Q: The target is an archaeal HTH iclR-type domain-containing protein: MVNLFLDFLGDNPTTRLLEFLITGREFDYSLTDMAKNAGIGWSTIHRILPRLIKQKIVVETREIGRAKLFKLNQKNEEVKKLIELYDGLLAKQLEQIKEKNLLVAAK

The starting design is a 92-residue minibinder: SQEEVEQQILEMIEALIELAKLLKEMEENPEDVSEEEIEELEQQIKEFMEKIVAEIKEFGSWILLKYFIVQAGRYSNPSLMNYIKKLRFEIQ

Here is the predicted structure of the unmutated complex.
């Protein structure tokens, strides 16, 4: 499995968007960028993003021209817990890769 | 081999993180370094990021890409962070 976060939580448009935003937690994105890179439909992101904003999981950061930009709200306590889960799963996967590579190199 | 390439990319990412930390330290202690030295290191880091992302793209590892984005984003200054964002969208 390539994506432990989605395997753990289930693979749906909301978890795909969260996974994308958590990976790029330091950046903001337009609606178009989020839909394209999370692999979710235009109508779908218009449905789910407002709920995430209402829950303070995502925040609007700035507006460039007519494009609004959005970012994961790292101040939100529930978001902090999601980040911890994501980082733990990623670290586990990286440890498995490093252990395998060390065994191969030792041969 | 595939495992040797994975290890090489991991080592490149770890080296990049150390360079990003050094750049941040230099920026926070400007009395120890010239502005030209800071600019030169920043450019070298951007070029190194390009090489790392190119290697990840050729290898095809989403895990290494995520690790790169998370770690590089954590330790990079604002200019480098904008560059990481650019590289992320180009790798699609």
């Amino acid at each position: 499995m390539v994506n432990l976060f989605l395997d753990f939580l289930g693979d749906n448009p909301t978890t795909r968007l969260l996974e994308f935003l958590i990976t790029g937690r330091e950046f903001d994105y337009s609606l178009t960028d989020m839909a394209k890179n999370a692999g979710i439909g235009w109508s779908t992101i218009h449905r789910i993003l407002p709920r995430l904003i209402k829950q303070k999981i995502v925040v609007e950061t700035r507006e460039i021209g007519r494009a609004k930009l959005f970012k994961l709200n790292q101040k939100n306590e529930e978001v902090k817990k999601l980040i911890e889960l994501y980082d733990g799963l990623l670290a586990k996967q990286l440890e498995q890769i490093k252990e395998k590579n060390l065994l191969v190199a030792a041969k | 081999s595939q495992e040797e390439v994975e290890q090489q990319i991991l080592e490149m990412i770890e080296a990049l993180i150390e360079l990003a930390k050094l750049l941040k330290e230099m920026e926070e202690n400007p009395e120890d370094v010239s502005e030209e030295e800071i600019e030169e290191l920043e450019q070298q880091i951007k070029e190194f990021m390009e090489k790392i992302v190119a290697e990840i793209k050729e290898f095809g590892s989403w895990i290494l890409l995520k690790y790169f984005i998370v770690q590089a984003g954590r330790y990079s200054n604002p200019s480098l962070m904008n560059y990481i964002k650019k590289l992320r969208f180009e790798i699609q």

How does it sit on the target?

A: Binder helix 1 lies along target K98 to V104. Helix 3 spans target E19, T23 and R25 on one side and Q93, L94 and I97 on the other. Helix 4 covers target F20, F27 and Y29. These complexes are models, and every binding outcome is predicted from them rather than measured.

Q: The starting design is our reference. Might mutating Y to F at position 67 be expected to weaken binding?

A: No, binding should be similar. Either ring rests against target L94, so the hydroxyl seems dispensable. The reference stays.

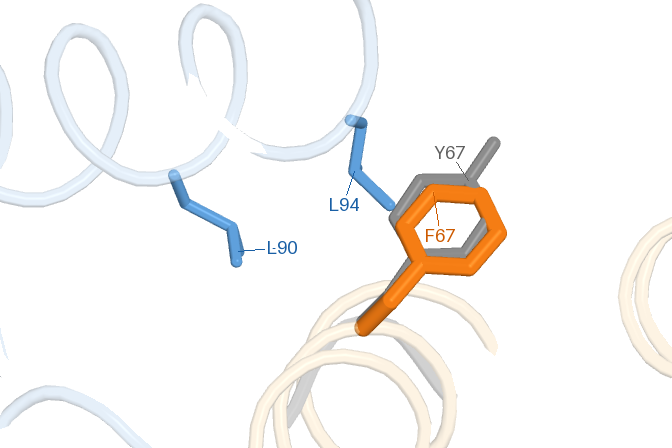
Y to F at position 67 beside target L90 and L94, with the old side chain gray, the new one orange and target residues blue. Dashes in these pictures mark polar contacts in a single prediction; the discussion ignores those that don't recur across predictions.

Q: Is I to V at position 69, with Q to M at position 92, an upgrade?

A: No, it is a predicted sideways move and is not kept. The smaller valine still meets target T23. Methionine keeps target N37 and adds F20, without evident benefit.

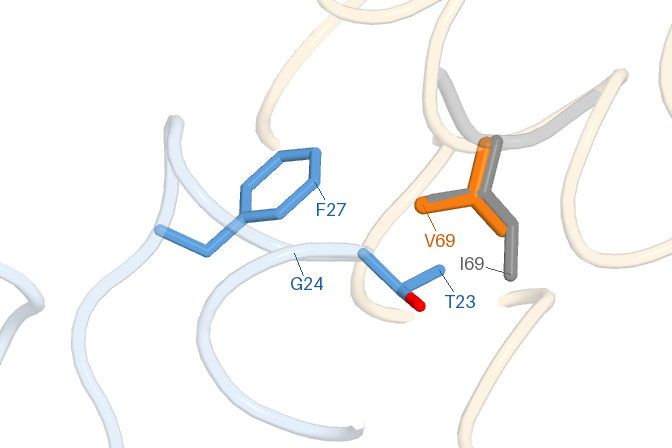
I to V at position 69, near target T23, G24 and F27.

Q: Can a variant with M to N at position 81 out-bind the reference?

A: Yes, it is predicted to, and it becomes the reference. On helix 4, methionine touches target E26 and F27, while the shorter, polar asparagine touches only F27. The contacts alone don't explain the gain.

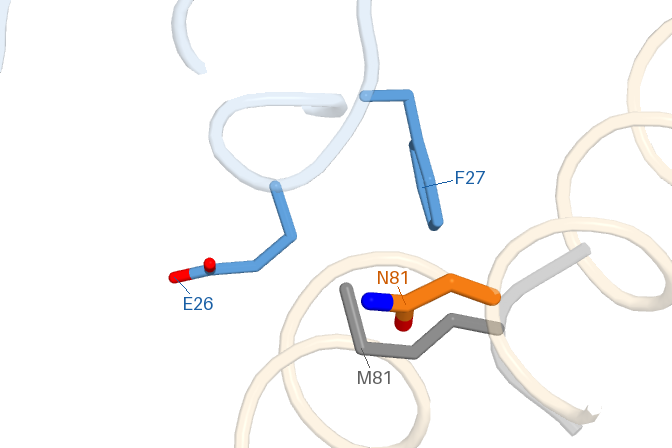
M to N at position 81, near target E26 and F27.

Q: Does L to N at position 10, with R to Q at position 74, hurt or help?

A: It hurts predicted binding. Leucine grazes target L94, I97 and K98, but asparagine reaches only K98. Position 74 brushes target E26 either way, and binder E3 loses target K100 and V104. Helix 1 may sit less well without its leucine, though either mutation could be responsible.

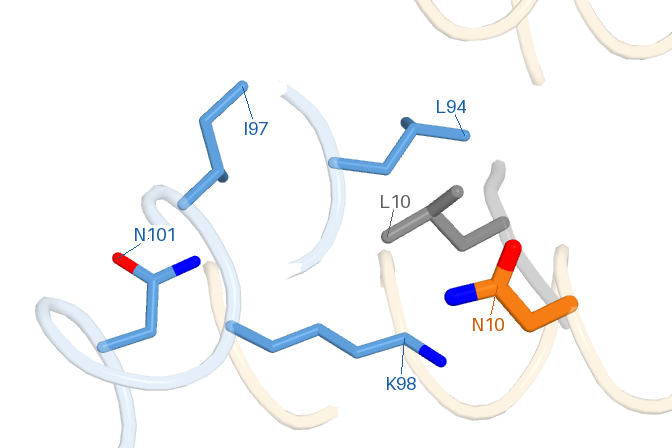
L to N at position 10, near target L94, I97, K98 and N101.

Q: Might E to L at position 3 make binding poorer?

A: No, similar binding is expected, so glutamate stays. Leucine still touches target K100 but gives up the salt bridge and the contact with target V104, suggesting neither is essential.

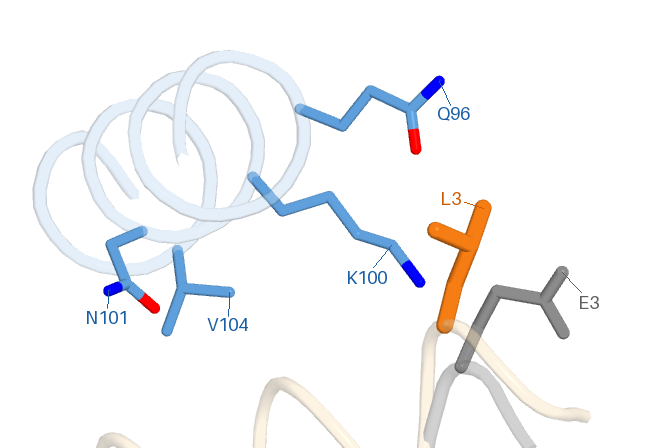
E to L at position 3, near target K100 and V104.

Q: Is E to R at position 6, with K to R at position 66, an upgrade?

A: No, it is a large predicted downgrade. In the reference, binder E6 lies against target I97, while binder K66 pairs with target E19 and touches T23. The variant cannot be placed reliably. Arginine might repel target K100 from position 6, or fit poorly at 66.

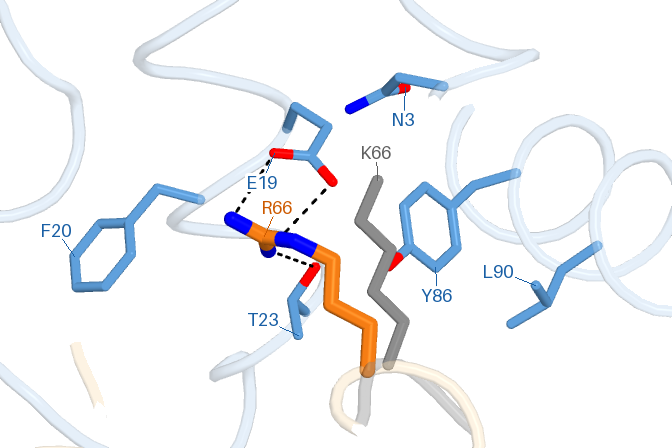
K to R at position 66, near target E19, F20 and T23.

Q: Can Y to F at position 67, plus F to L at position 89, beat the reference?

A: Yes, it should bind better, and both mutations carry forward. Binder F67 keeps target L94, while L89 keeps target Y29 and D33 and lets go of N37. Since the mutation at 67 is neutral alone in the first round, the smaller side chain at 89 may be what helps, though it is not tested separately.

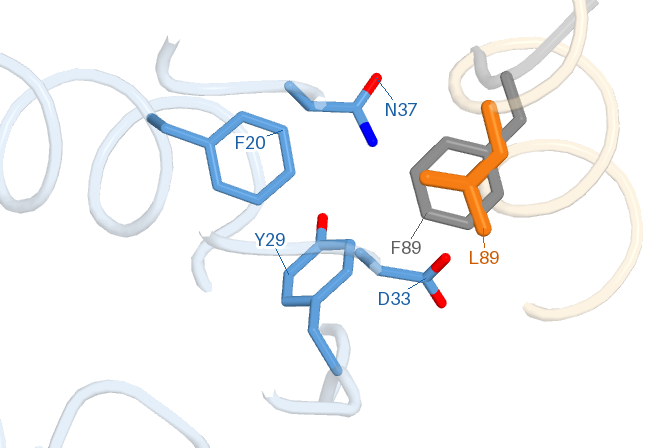
F to L at position 89, near target F20, Y29, D33 and N37.

Q: Say whether W to Y at position 62, with K to I at position 85, hurts or helps.

A: It hurts, by prediction. Tyrosine loses tryptophan's contact with target M1. Isoleucine keeps target F27 but loses Y29, along with lysine's salt bridge to target D28 and hydrogen bond to its backbone. A hydrocarbon side chain can make neither bond, which plausibly contributes.

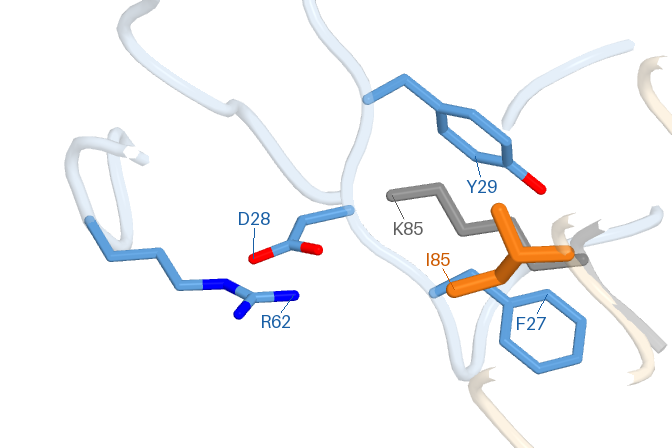
K to I at position 85, near target F27, D28, Y29 and R62.

Q: Might E to H at position 3, with I to K at position 69, weaken binding?

A: Yes, far poorer binding is expected, and no dependable arrangement emerges. In the reference, binder E3 meets target K100 and V104, and binder I69 meets target T23 and F27. Position 3 tolerates leucine, so putting a charge into the packing at 69 is the likelier cause.

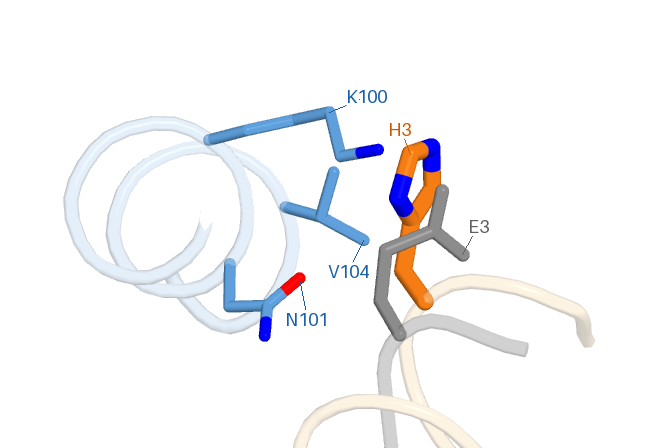
E to H at position 3, near target K100, N101 and V104.

Q: Is V to P at position 70, with R to I at position 74, an upgrade?

A: No, it is a steep predicted downgrade, with the binder's placement uncertain. Valine sits against target T23 and R25, and arginine can form a salt bridge with target D87. Proline may distort helix 3, and isoleucine cannot pair with a charge, but this round doesn't separate the effects.

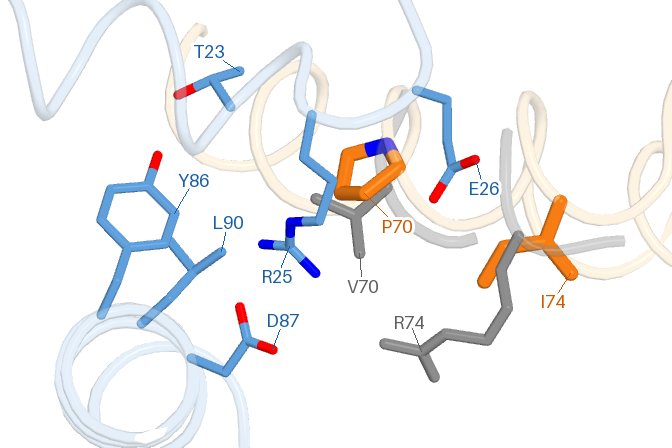
V to P at position 70 and R to I at position 74, near target T23, R25 and D87.

Q: Can a variant with Q to S at position 7 out-bind the reference?

A: No, the prediction is a tie, and glutamine stays. It hydrogen-bonds to target N101, which the shorter serine hardly reaches, so that bond appears to add little.

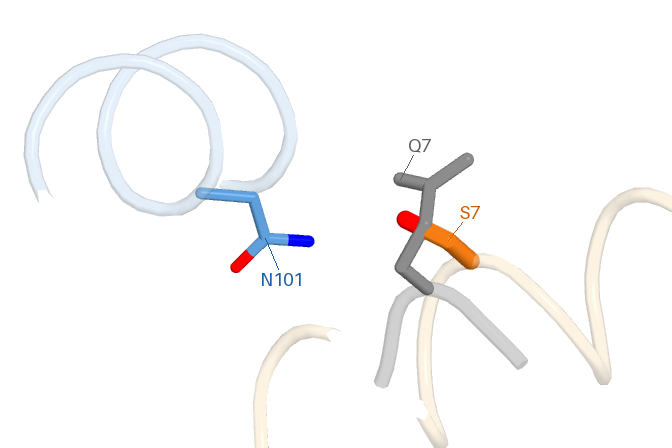
Q to S at position 7, near target N101.

Q: Does Q to K at position 7, with F to L at position 67, hurt or help?

A: It hurts predicted binding greatly. Lysine loses the hydrogen bond to target N101, and position 67 shifts from target L94 to L90. Binder R88 also trades its bond to target Y29 for a salt bridge with E19. Since serine at 7 is tolerated, suspicion falls on the lost ring, although lysine's charge could matter.

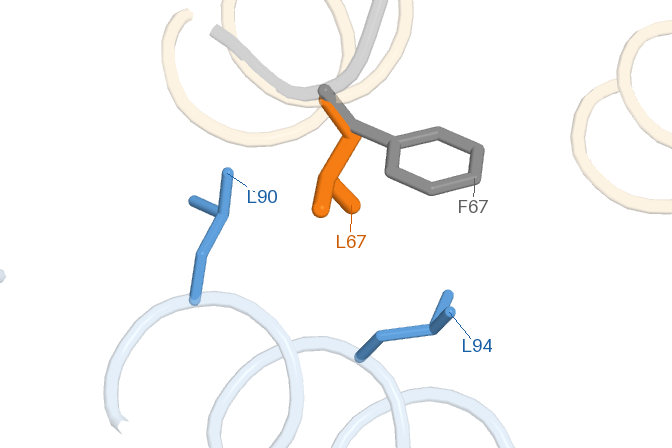
F to L at position 67, near target L90 and L94.

Q: Might N to L at position 81 be expected to bind more poorly?

A: No, binding should be similar, and asparagine stays. Leucine keeps target F27 and regains E26, the pair methionine touches. So neither polarity nor avoiding E26 readily explains asparagine's earlier advantage.

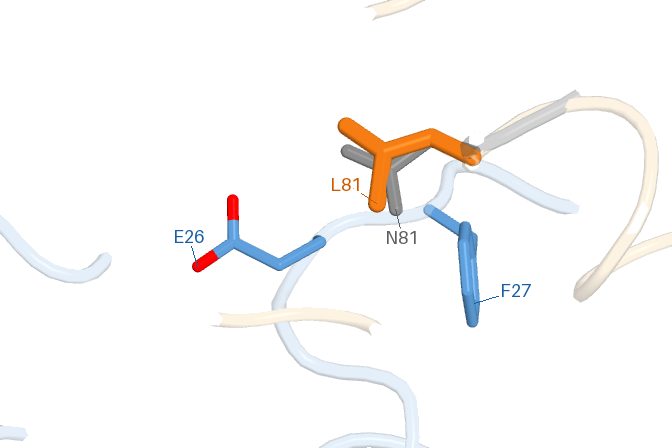
N to L at position 81, near target E26 and F27.

Q: Is E to N at position 6, with R to W at position 88, an upgrade?

A: Yes, it is a predicted upgrade and the new reference. Tryptophan gives up arginine's hydrogen bonds to target Y29 and the F20 backbone, but still lies against F20 and T23 and adds F27. Asparagine loses a salt bridge to target K100 and only grazes I97. Binder L10, I63 and L89 gain target K98, L90 and F20, respectively. A broad ring plausibly suits the target's aromatic patch, though neither mutation can be credited alone.

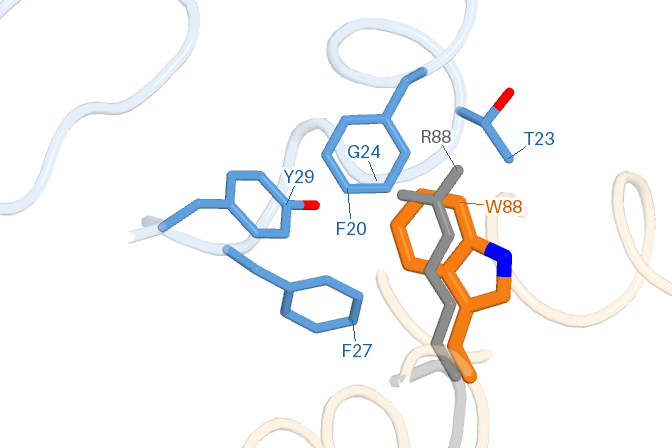
R to W at position 88, near target F20, T23, F27 and Y29.

Q: Can E to I at position 55, plus R to L at position 74, beat the reference?

A: No, it is expected to fall short. Position 55, on helix 2, has no lasting target contact, and 74 skims target E26 with either side chain. Binder Q7 and I63 lose packing against target N101 and L90, respectively, so the effect may be indirect.

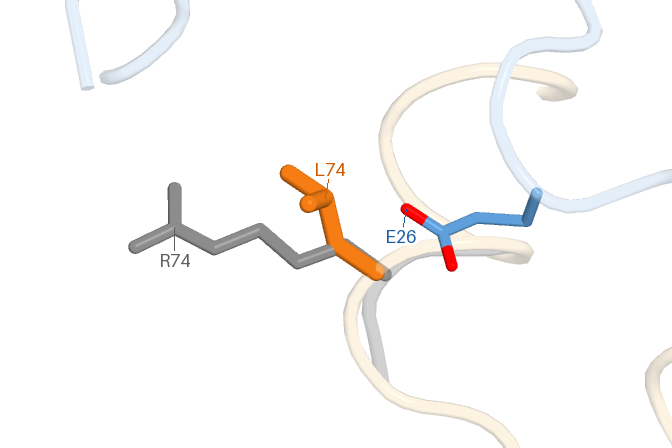
R to L at position 74, near target E26.

Q: Say whether Q to R at position 2, with I to V at position 63, hurts or helps.

A: Neither, by prediction, so the reference stands. Position 2 makes no consistent target contact either way. Valine keeps target Q93 and exchanges L90 for M1, L94 and I97, apparently an even trade.

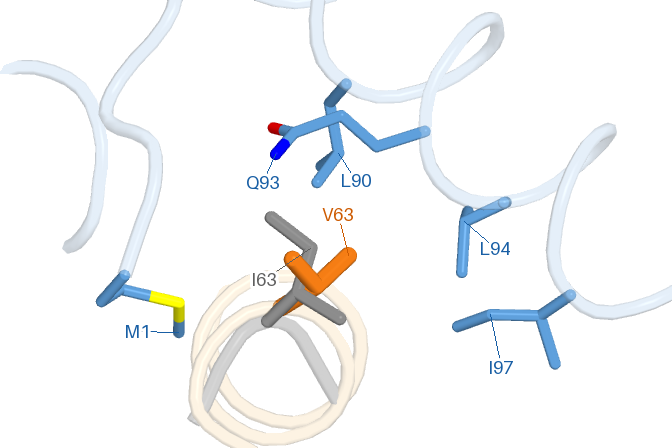
I to V at position 63, near target M1, L90, Q93, L94 and I97.

Q: Which design comes out best overall?

A: The one with N6, F67, N81, W88 and L89, predicted to bind far better than the start: SQEEVNQQILEMIEALIELAKLLKEMEENPEDVSEEEIEELEQQIKEFMEKIVAEIKEFGSWILLKFFIVQAGRYSNPSLNNYIKKLWLEIQ

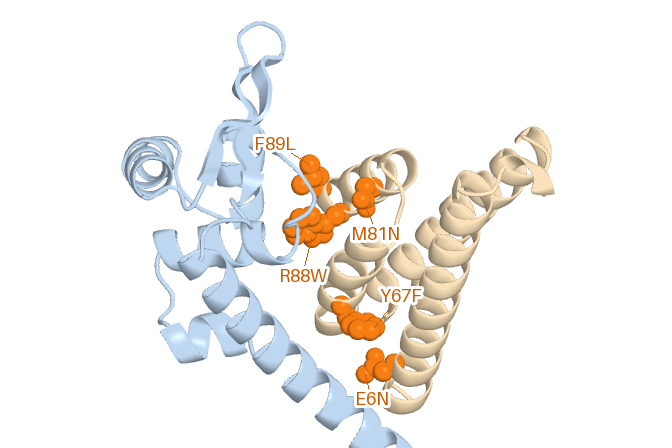
The final complex, with the target pale blue, the binder pale orange and side chains that differ from the start as orange spheres.

Q: What does this target want from a binder?

A: The predictions favor nonpolar cover over target F20, T23, F27 and Y29, supplied in the confidently modelled final complex by binder W88, L89, I84, I69 and V70. Beside that patch, asparagine or leucine serves at 81. They also favor an aromatic ring at binder 67 against target L94, isoleucine or valine at 63, and lysines at 66 and 85 pairing with target E19 and D28. The polar bonds from binder 3 and 7 seem dispensable.

The warnings come from paired mutations, so individual blame is uncertain. The predictions favor keeping binder L10, W62 and R74, and avoiding a charge at 69, proline at 70, loss of the ring at 67, a nonpolar residue at 85, and arginines at 6 and 66 together.